Substitutions in a minibinder against a Fusibacter STAS/SEC14 domain protein

The starting design was a helical minibinder of 67 residues, modelled with its second and third helices lying against a STAS/SEC14 domain-containing protein from Fusibacter. Every structure here, and every gain, loss or tie, was computed rather than measured.

Target sequence: MERFKWDEINGNKVLYQDFSNLKKDEISDLLNQSHRVIEREGTKGIYVITNINAISFDRNTTKVFEEVSAQNKSYVKASALYGVGTWQKVAIETVGKLTGREFSVFKTEEEAKNWLRTINL

Starting binder: MTKKEFDERLDKFKDSEAGSGAYALAIFYGKDKKVFKEAAEKVIELAGKDNPEAKEITAILEEILKQ

Structure prediction before any mutation:
């Protein structure tokens, strides 16, 4: 499944994740796969850009997102998500606060990439 | 209101988009009072005023925020 791609932007290792058009039961499985992809790569200080267009969170998928976010914390310096609905933005930002992860939310992939190019690292 | 009571009152909304957002807040209820308050206020801001479901969800959240 080509939902995960590695890249490099300004010397920063970046994981692209395509969660678009998933049903609720598919989201949890892909989140666990994301952890395995990151763990197998093993590189620390990575950035993640995730497409969540046309997905729907519920209590269970949000719980899995929180758990996986905590598991990936030691690998990921910052994460951007795009294609986000207003309600999903609330859940994502709240998970970030609870896990100590930095999540930034954008409307488009271009905005997420521009954010990564301009962050002072 | 207890976390169990909160979860039970929101359970009937779990399949709607607005309810899904509020239902997700149940995870954070009791974990961090400040984080929950900020998230609940954002949900209240997003709720449509002409939607009976959103009005009910907003009333539940406002009840909690008043203590």
């Amino acid at each position: 499944m080509e939902r995960f791609k590695w890249d490099e932007i300004n010397g920063n290792k970046v994981l692209y994740q395509d969660f678009s058009n998933l049903k609720k039961d598919e989201i949890s499985d892909l989140l666990n796969q994301s952890h395995r992809v990151i763990e197998r790569e093993g590189t620390k200080g990575i950035y993640v850009i995730t497409n969540i267009n046309a997905i729907s969170f519920d209590r269970n998928t949000t719980k899995v997102f929180e758990e996986v976010s905590a598991q990936n914390k030691s690998y990921v310096k910052a994460s951007a998500l795009y294609g986000v609905g207003t309600w999903q933005k609330v859940a994502i930002e709240t998970v970030g606060k609870l896990t100590g992860r930095e999540f930034s939310v954008f409307k488009t992939e271009e905005e997420a990439k521009n954010w990564l190019r301009t962050i002072n690292l | 209101m207890t976390k169990k009571e909160f979860d039970e009152r929101l359970d009937k909304f779990k399949d709607s988009e607005a309810g899904s957002g509020a239902y997700a807040l149940a995870i954070f209820y009791g974990k961090d009072k400040k984080v929950f308050k900020e998230a609940a206020e954002k949900v209240i801001e997003l709720a449509g005023k002409d939607n009976p479901e959103a009005k009910e969800i907003t009333a539940i959240l406002e009840e909690i925020l008043k203590q």

The binder's second helix reached from the target's Trp87 across Arg59, Thr62 and Lys63 to a largely nonpolar patch of Thr94, Val95 and Leu98. Its third helix followed the target from Thr86 to Leu98. At the edges, the binder's Asp7, Lys31 and Glu38 formed salt bridges with the target's Arg59, Glu66 and Lys97, respectively. Each mutant was made from the baseline, the best design up to that point. Substituted residues always belonged to the binder, and the partners they touched to the target.

The first mutant combined Tyr23→Phe and Ile27→Arg in helix 2. Both original residues lay against Arg59, and Ile27 also met Thr62 and Lys63. Predicted recognition of the target was about equal to the baseline's. Phe23 added contact with Asp58, while Arg27 left Arg59, reached Leu98 and paired with Glu66. The binder's Glu38 lost its bridge to Lys97, so gains and losses may have cancelled. Neither substitution was kept.

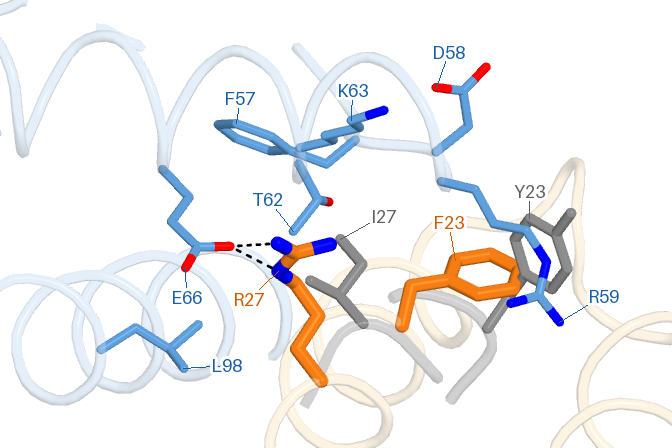
Ile27→Arg and Tyr23→Phe, with old side chains in gray, new ones in orange, and target residues including Arg59 and Glu66 in blue. Here and below, any dashes link polar atoms that lie close in one sampled model; a bond that most other predictions lack is treated as absent in the text.

Ala22→Val and Ile27→Thr changed an alanine that grazed Trp87 and the same isoleucine. When binding was modelled, the result was near parity with the baseline, which stayed. Val22 rested on Trp87, and Thr27 kept Thr62 and Lys63 while hydrogen bonding to the backbone of Arg59. This fairly polar part of the target apparently tolerated a polar neighbor without rewarding it.

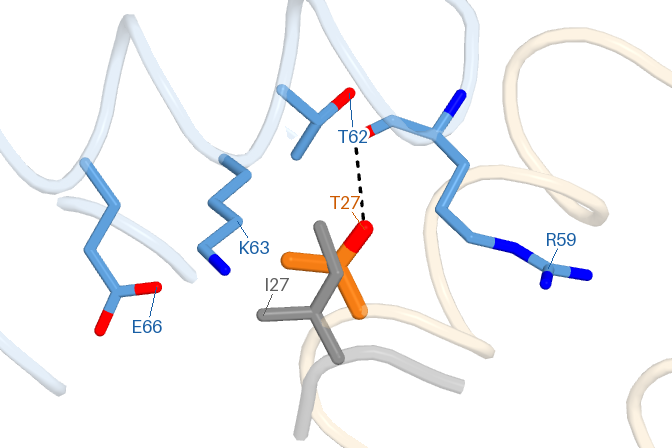
Ile27→Thr beside the target's Arg59, Thr62 and Lys63.

The next mutant carried Gly21→Ala, Ile27→Leu and Ala54→Glu. Gly21 had only brushed Trp87, Ile27 lay on Arg59, Thr62 and Lys63, and Ala54 in helix 4 had no consistent partner. Affinity was estimated to be higher, and all three entered the baseline. Ala21 and Glu54 both packed against Trp87, while Leu27 retained Thr62 and Lys63. Fuller coverage of the large indole ring may have helped, as may the strong helix preference of alanine and leucine, but no single substitution could be credited.

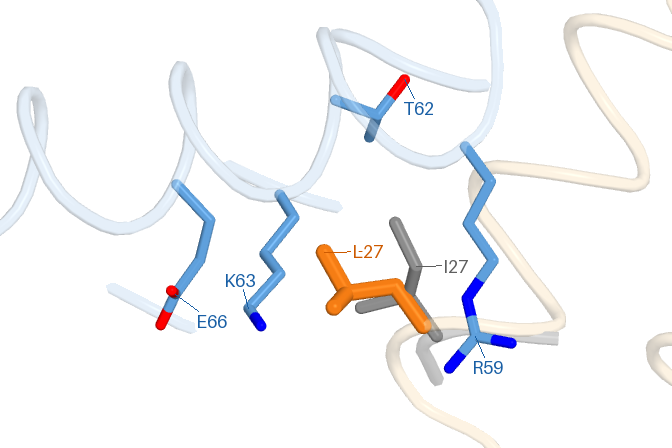
Ile27→Leu with the target's Arg59, Thr62, Lys63 and Glu66.

Phe28→Arg, Ala39→Leu and Glu54→Lys followed. Phe28 had spanned Glu66, Thr94, Val95 and Leu98, Ala39 had met Thr94, and Glu54 had lain on Trp87. Predicted recognition was poorer than in the baseline. The binder shifted, leaving Arg28 with only Leu98 and Leu39 scarcely reaching Val90 and Thr94, although Lys54 stayed on Trp87. Placing a charge by a nonpolar patch, or enlarging a close-set alanine, could have unsettled the fit.

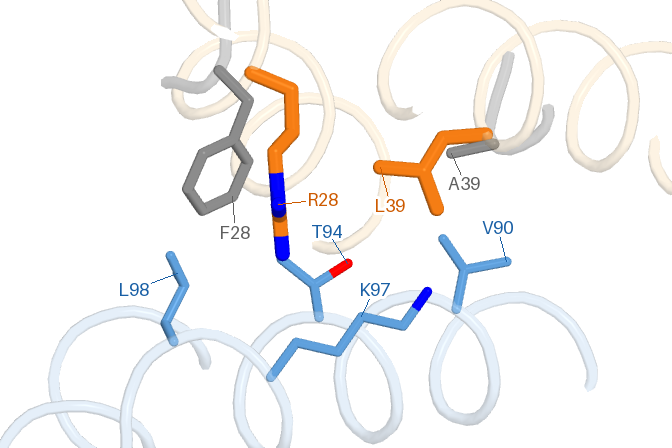
Phe28→Arg and Ala39→Leu near the target's Val90, Thr94 and Leu98, with the old binder laid onto the new pose.

Another mutant joined Ala18→Val, Ala24→Met and Asp32→Glu. Ala18 had touched Trp87, the binder's Ala24 had sat against Thr62 and Ala91, and Asp32 had met Leu98 from a loop. Computed binding showed a loss relative to the baseline. No reliable placement emerged, so new contacts could not be read. Crowding was a plausible cause, since two small interface residues had grown.

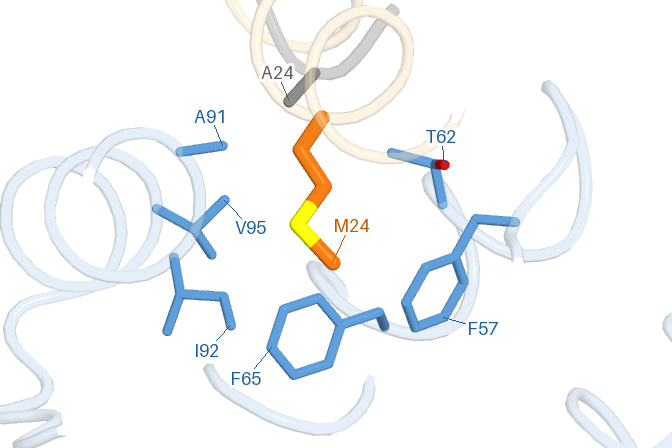
Ala24→Met among the target's Thr62, Phe65, Ala91 and Val95.

Leu25→Asp, Val43→Phe and Leu46→Val altered three hydrophobic residues. Leu25 had skimmed Thr94, while in helix 3 Val43 touched Trp87 and Leu46 touched both Thr86 and Trp87. Estimated affinity fell far below the baseline's, and the binder's position became uncertain. Aspartate may have destabilized the binder's own packing, or the resized side chains may have fitted poorly around the tryptophan.

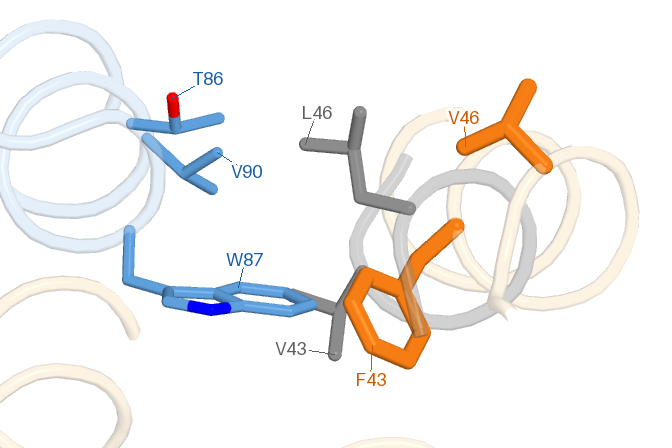
Val43→Phe and Leu46→Val by the target's Thr86, Trp87 and Val90, with the mutant laid onto the earlier pose.

Ser20→Gly and Ile57→Phe came next. Ser20 had hydrogen bonded to the backbone of the target's Phe57, while the binder's Ile57 made no regular contact. Recognition was predicted to improve, and both were carried forward. Gly20 lightly touched Asp58, Arg59, Thr62 and Ala91, and the binder's new Phe57 packed on Trp87. The pose moved, so that the binder's Asp11 replaced Asp7 in the salt bridge to Arg59, and its Lys14 made a backbone-to-backbone hydrogen bond with that arginine. Glycine may have allowed a closer approach while phenylalanine gave the indole an aromatic partner, though their effects were not separated.

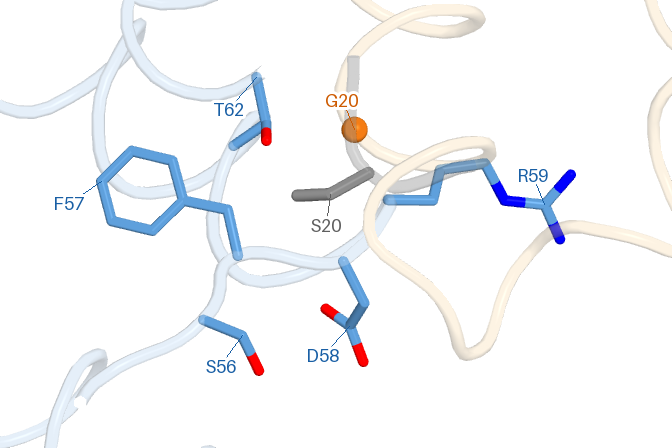
Ser20→Gly beside the target's Ser56, Phe57, Asp58, Arg59 and Thr62.

In this pose Leu27 touched Glu66, Val95 and Leu98, and Glu54 still touched Trp87. The pair Leu27→Ile and Glu54→Tyr was then modelled, and binding showed a large loss. Tyr54 remained on Trp87, but Ile27 kept only Leu98, and the binder's Ala24 parted from Ala91. Isoleucine branches closer to the backbone than leucine and perhaps suited the shifted pose less well, although the tyrosine could also have contributed.

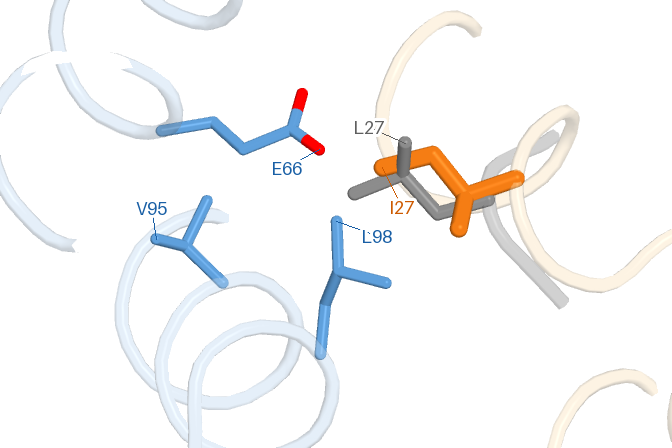
Leu27→Ile facing the target's Glu66, Val95 and Leu98.

Ser16→Gln, Glu17→Asp and Val35→Glu were made together. Ser16 had lightly touched Lys24 and the target's loop around Asp58, Glu17 had met Ser56 and hydrogen bonded to Gln88, and Val35 had rested on Lys97. Affinity was estimated to be lower than the baseline's. Gln16 remained peripheral and Glu35 gained a salt bridge to Lys97. Asp17 bonded to Ser56 and touched Trp87 but lost Gln88, possibly because it was one carbon too short.

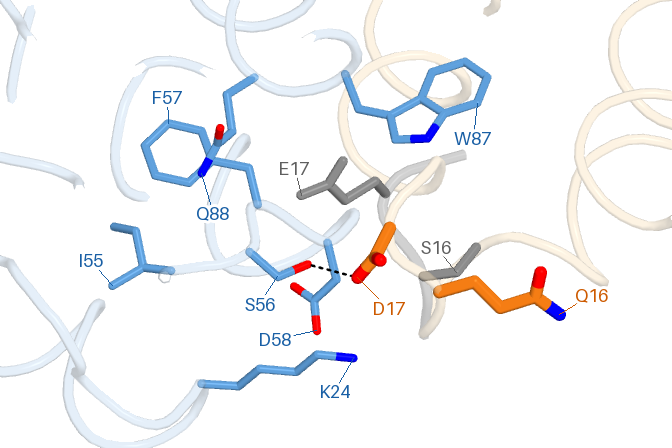
Glu17→Asp and Ser16→Gln near the target's Lys24, Ser56, Trp87 and Gln88.

Lys42→Asn and Ala47→Met replaced a lysine lying on Val90 and a loop alanine at the fringe of Trp87. Predicted recognition was poorer. Met47 packed against Thr86 and Trp87, but the binder's Val43 lost the tryptophan, and Asn42 only grazed Glu93. Methionine may have displaced a useful contact, and asparagine lacked the long hydrocarbon stem with which lysine had covered Val90.

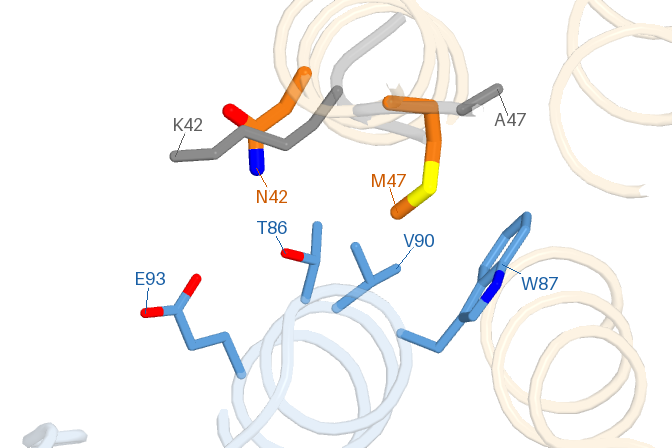
Ala47→Met and Lys42→Asn with the target's Thr86, Trp87, Val90 and Glu93.

Ala18→Val was then made alone, at an alanine that lay against Trp87. Modelled binding showed a loss relative to the baseline. Val18 still touched the ring, but the neighboring binder residue Glu17 lost its packing on Ser56 and its hydrogen bond to Gln88. The branched side chain probably needed more room than this spot offered, consistent with the earlier mutant that contained it.

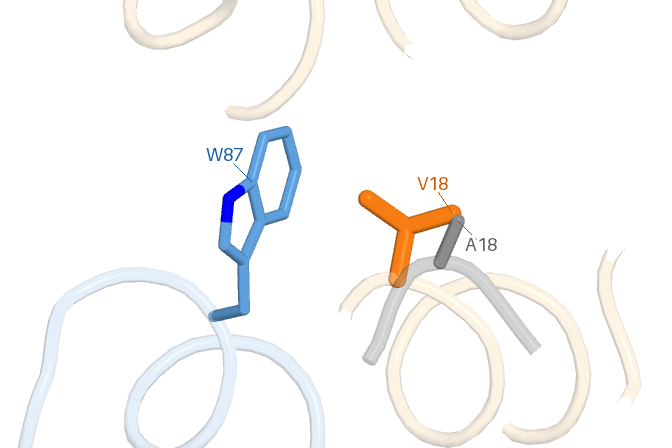
Ala18→Val against the target's Trp87.

Glu54→Tyr was also isolated, changing another partner of Trp87. Estimated affinity was lower than the baseline's. Tyr54 and several other binder residues packed on the tryptophan, yet the binder's Glu17 let go of Gln88. Extra bulk around Trp87 thus seemed to come at a neighbor's expense. The drop was smaller than when Leu27→Ile accompanied it, suggesting that the isoleucine had added a cost of its own.

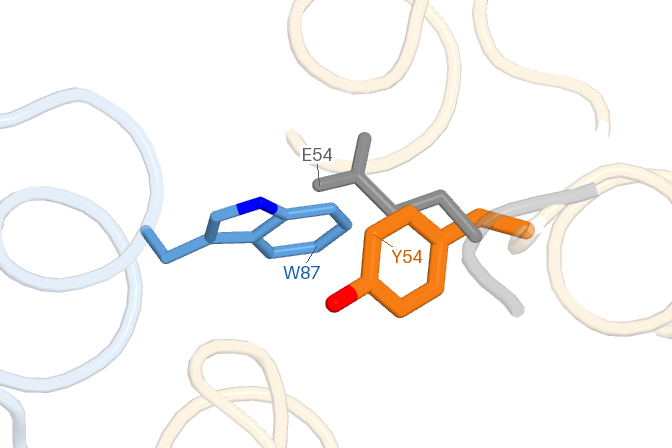
Glu54→Tyr against the target's Trp87.

The next mutant held Asp15→Ser, Glu38→Gln and Leu46→Ala. Asp15 had made a backbone hydrogen bond with Lys24 and lain near the like-charged Asp58, Glu38 had paired with Lys97, and Leu46 had covered Thr86 and Trp87. Predicted recognition was far poorer, with no dependable binding arrangement. Losing a salt bridge and a hydrophobic contact together probably outweighed any relief of charge repulsion.

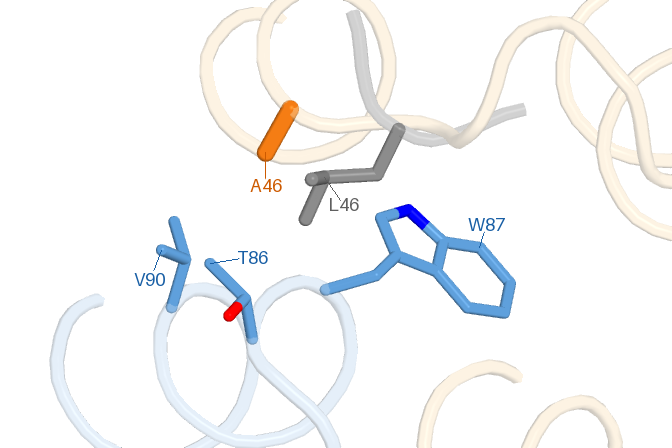
Leu46→Ala by the target's Thr86, Trp87 and Val90.

Lys14→Leu and Glu17→Ala changed two charged residues. Lys14 had packed on Arg59 and bonded to its backbone despite their like charges, while Glu17 had engaged Ser56 and Gln88. Computed binding showed a large loss, and the model could not place the binder with confidence. Alanine could not reproduce the glutamate's side-chain hydrogen bond, a likely contributor, but the leucine's share remained unknown.

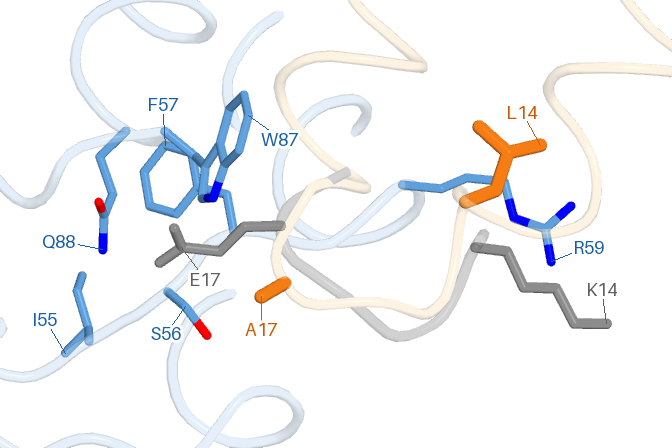
Glu17→Ala and Lys14→Leu near the target's Ser56, Arg59 and Gln88.

Phe28→Ala removed a ring that touched Thr94, Lys97 and Leu98. Affinity was estimated to be close to the baseline's, and the phenylalanine was retained. Ala28 kept only Leu98. Elsewhere the binder's Glu17 lost Ser56 and Gln88, while its Gly20 gained a backbone hydrogen bond to the target's Phe57 and its Ala21 met Trp87 and Val90. The ring appeared dispensable, and the Gln88 bond could not by itself account for the earlier losses.

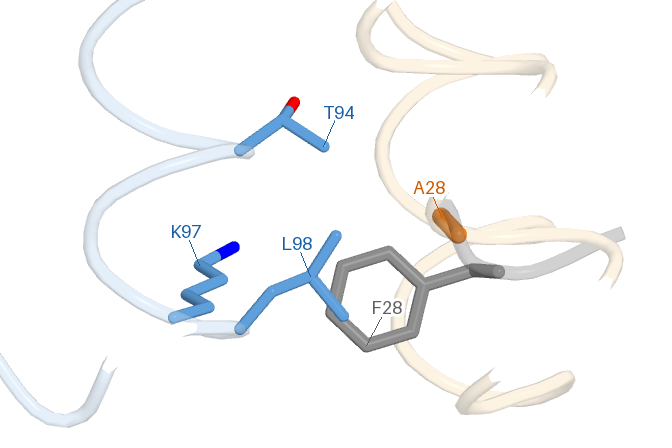
Phe28→Ala opposite the target's Thr94, Lys97 and Leu98.

Lys14→Gln and Glu54→Leu altered partners of Arg59 and Trp87, respectively. Recognition was predicted to be far poorer than in the baseline. Leu54 stayed on the tryptophan and Gln14 on the arginine, but the backbone bond to Arg59 disappeared, as did the contacts of the binder's Glu17 with Ser56 and Gln88. Lysine may have helped position this end of helix 1, though the leucine could equally have disturbed the fit.

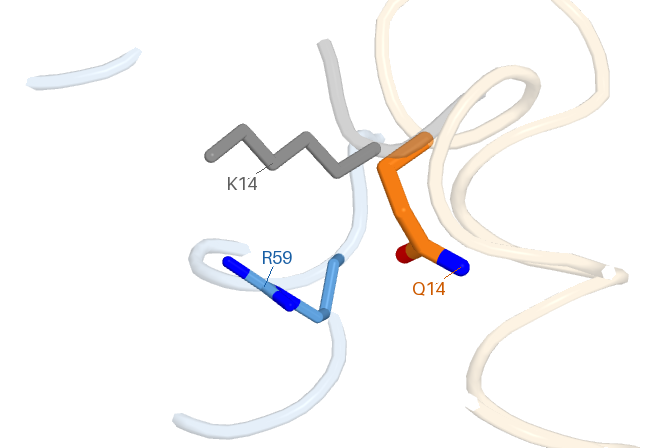
Lys14→Gln beside the target's Arg59.

Lys49→Pro changed a loop residue with no consistent target contact. Modelled binding showed a gain over the baseline, and the substitution was kept. Pro49 also stayed clear of the target, and the binder's Val35 lost Lys97, so contacts did not explain the gain. Proline may have stiffened the loop between helices 3 and 4, both of which met Trp87.

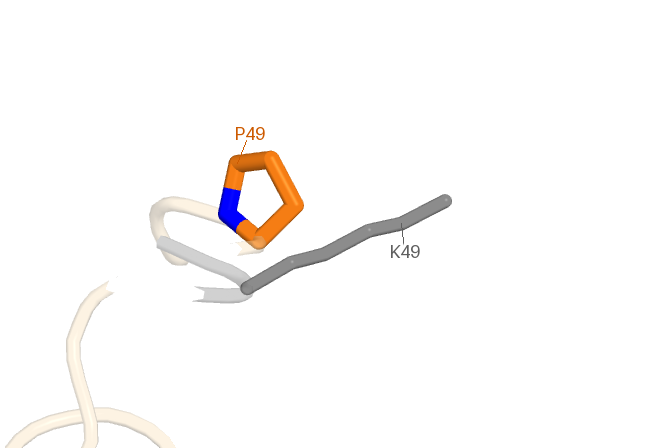
Lys49→Pro, with no target residue close enough to be drawn.

This mutant was the best design overall, carrying Ser20→Gly, Gly21→Ala, Ile27→Leu, Lys49→Pro, Ala54→Glu and Ile57→Phe. Its interface was modelled with confidence, and its predicted binding was far better than that of the starting design.

Final binder: MTKKEFDERLDKFKDSEAGGAAYALALFYGKDKKVFKEAAEKVIELAGPDNPEEKEFTAILEEILKQ

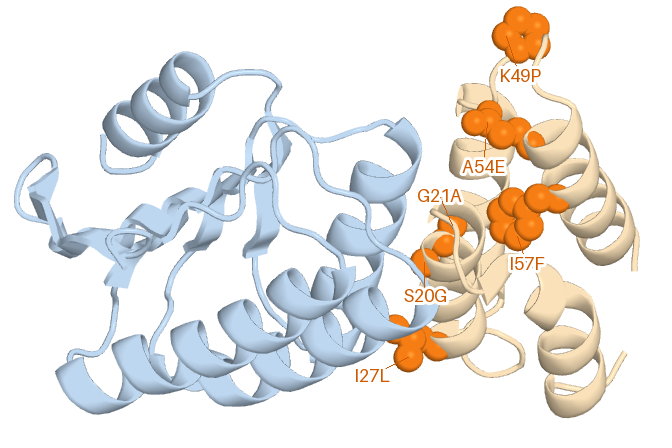
The whole final complex, with the target in pale blue, the binder in pale orange and side chains that differ from the start as orange spheres.

The predictions favored a close fit around the target's Trp87 and its neighbors Thr86 and Val90. On the binder, this meant a small alanine at 18, hydrophobic Val43 and Leu46, a long lysine at 42, glutamate at 54 and an aromatic ring at 57. The target's polar Ser56, Arg59 and Gln88 were best served by the binder's Asp11, Lys14 and Glu17, with glycine at 20. Farther along, the binder's small Ala24 and its Leu27 suited the target's surface from Ala91 to Leu98, while position 28 needed no ring. Away from the interface, proline was favored at 49. The clearest things to avoid were valine at 18 and tyrosine at 54. Shortening Glu17 or Leu46, replacing Lys14 and enlarging Ala24 also accompanied predicted losses, though only in combination with other substitutions.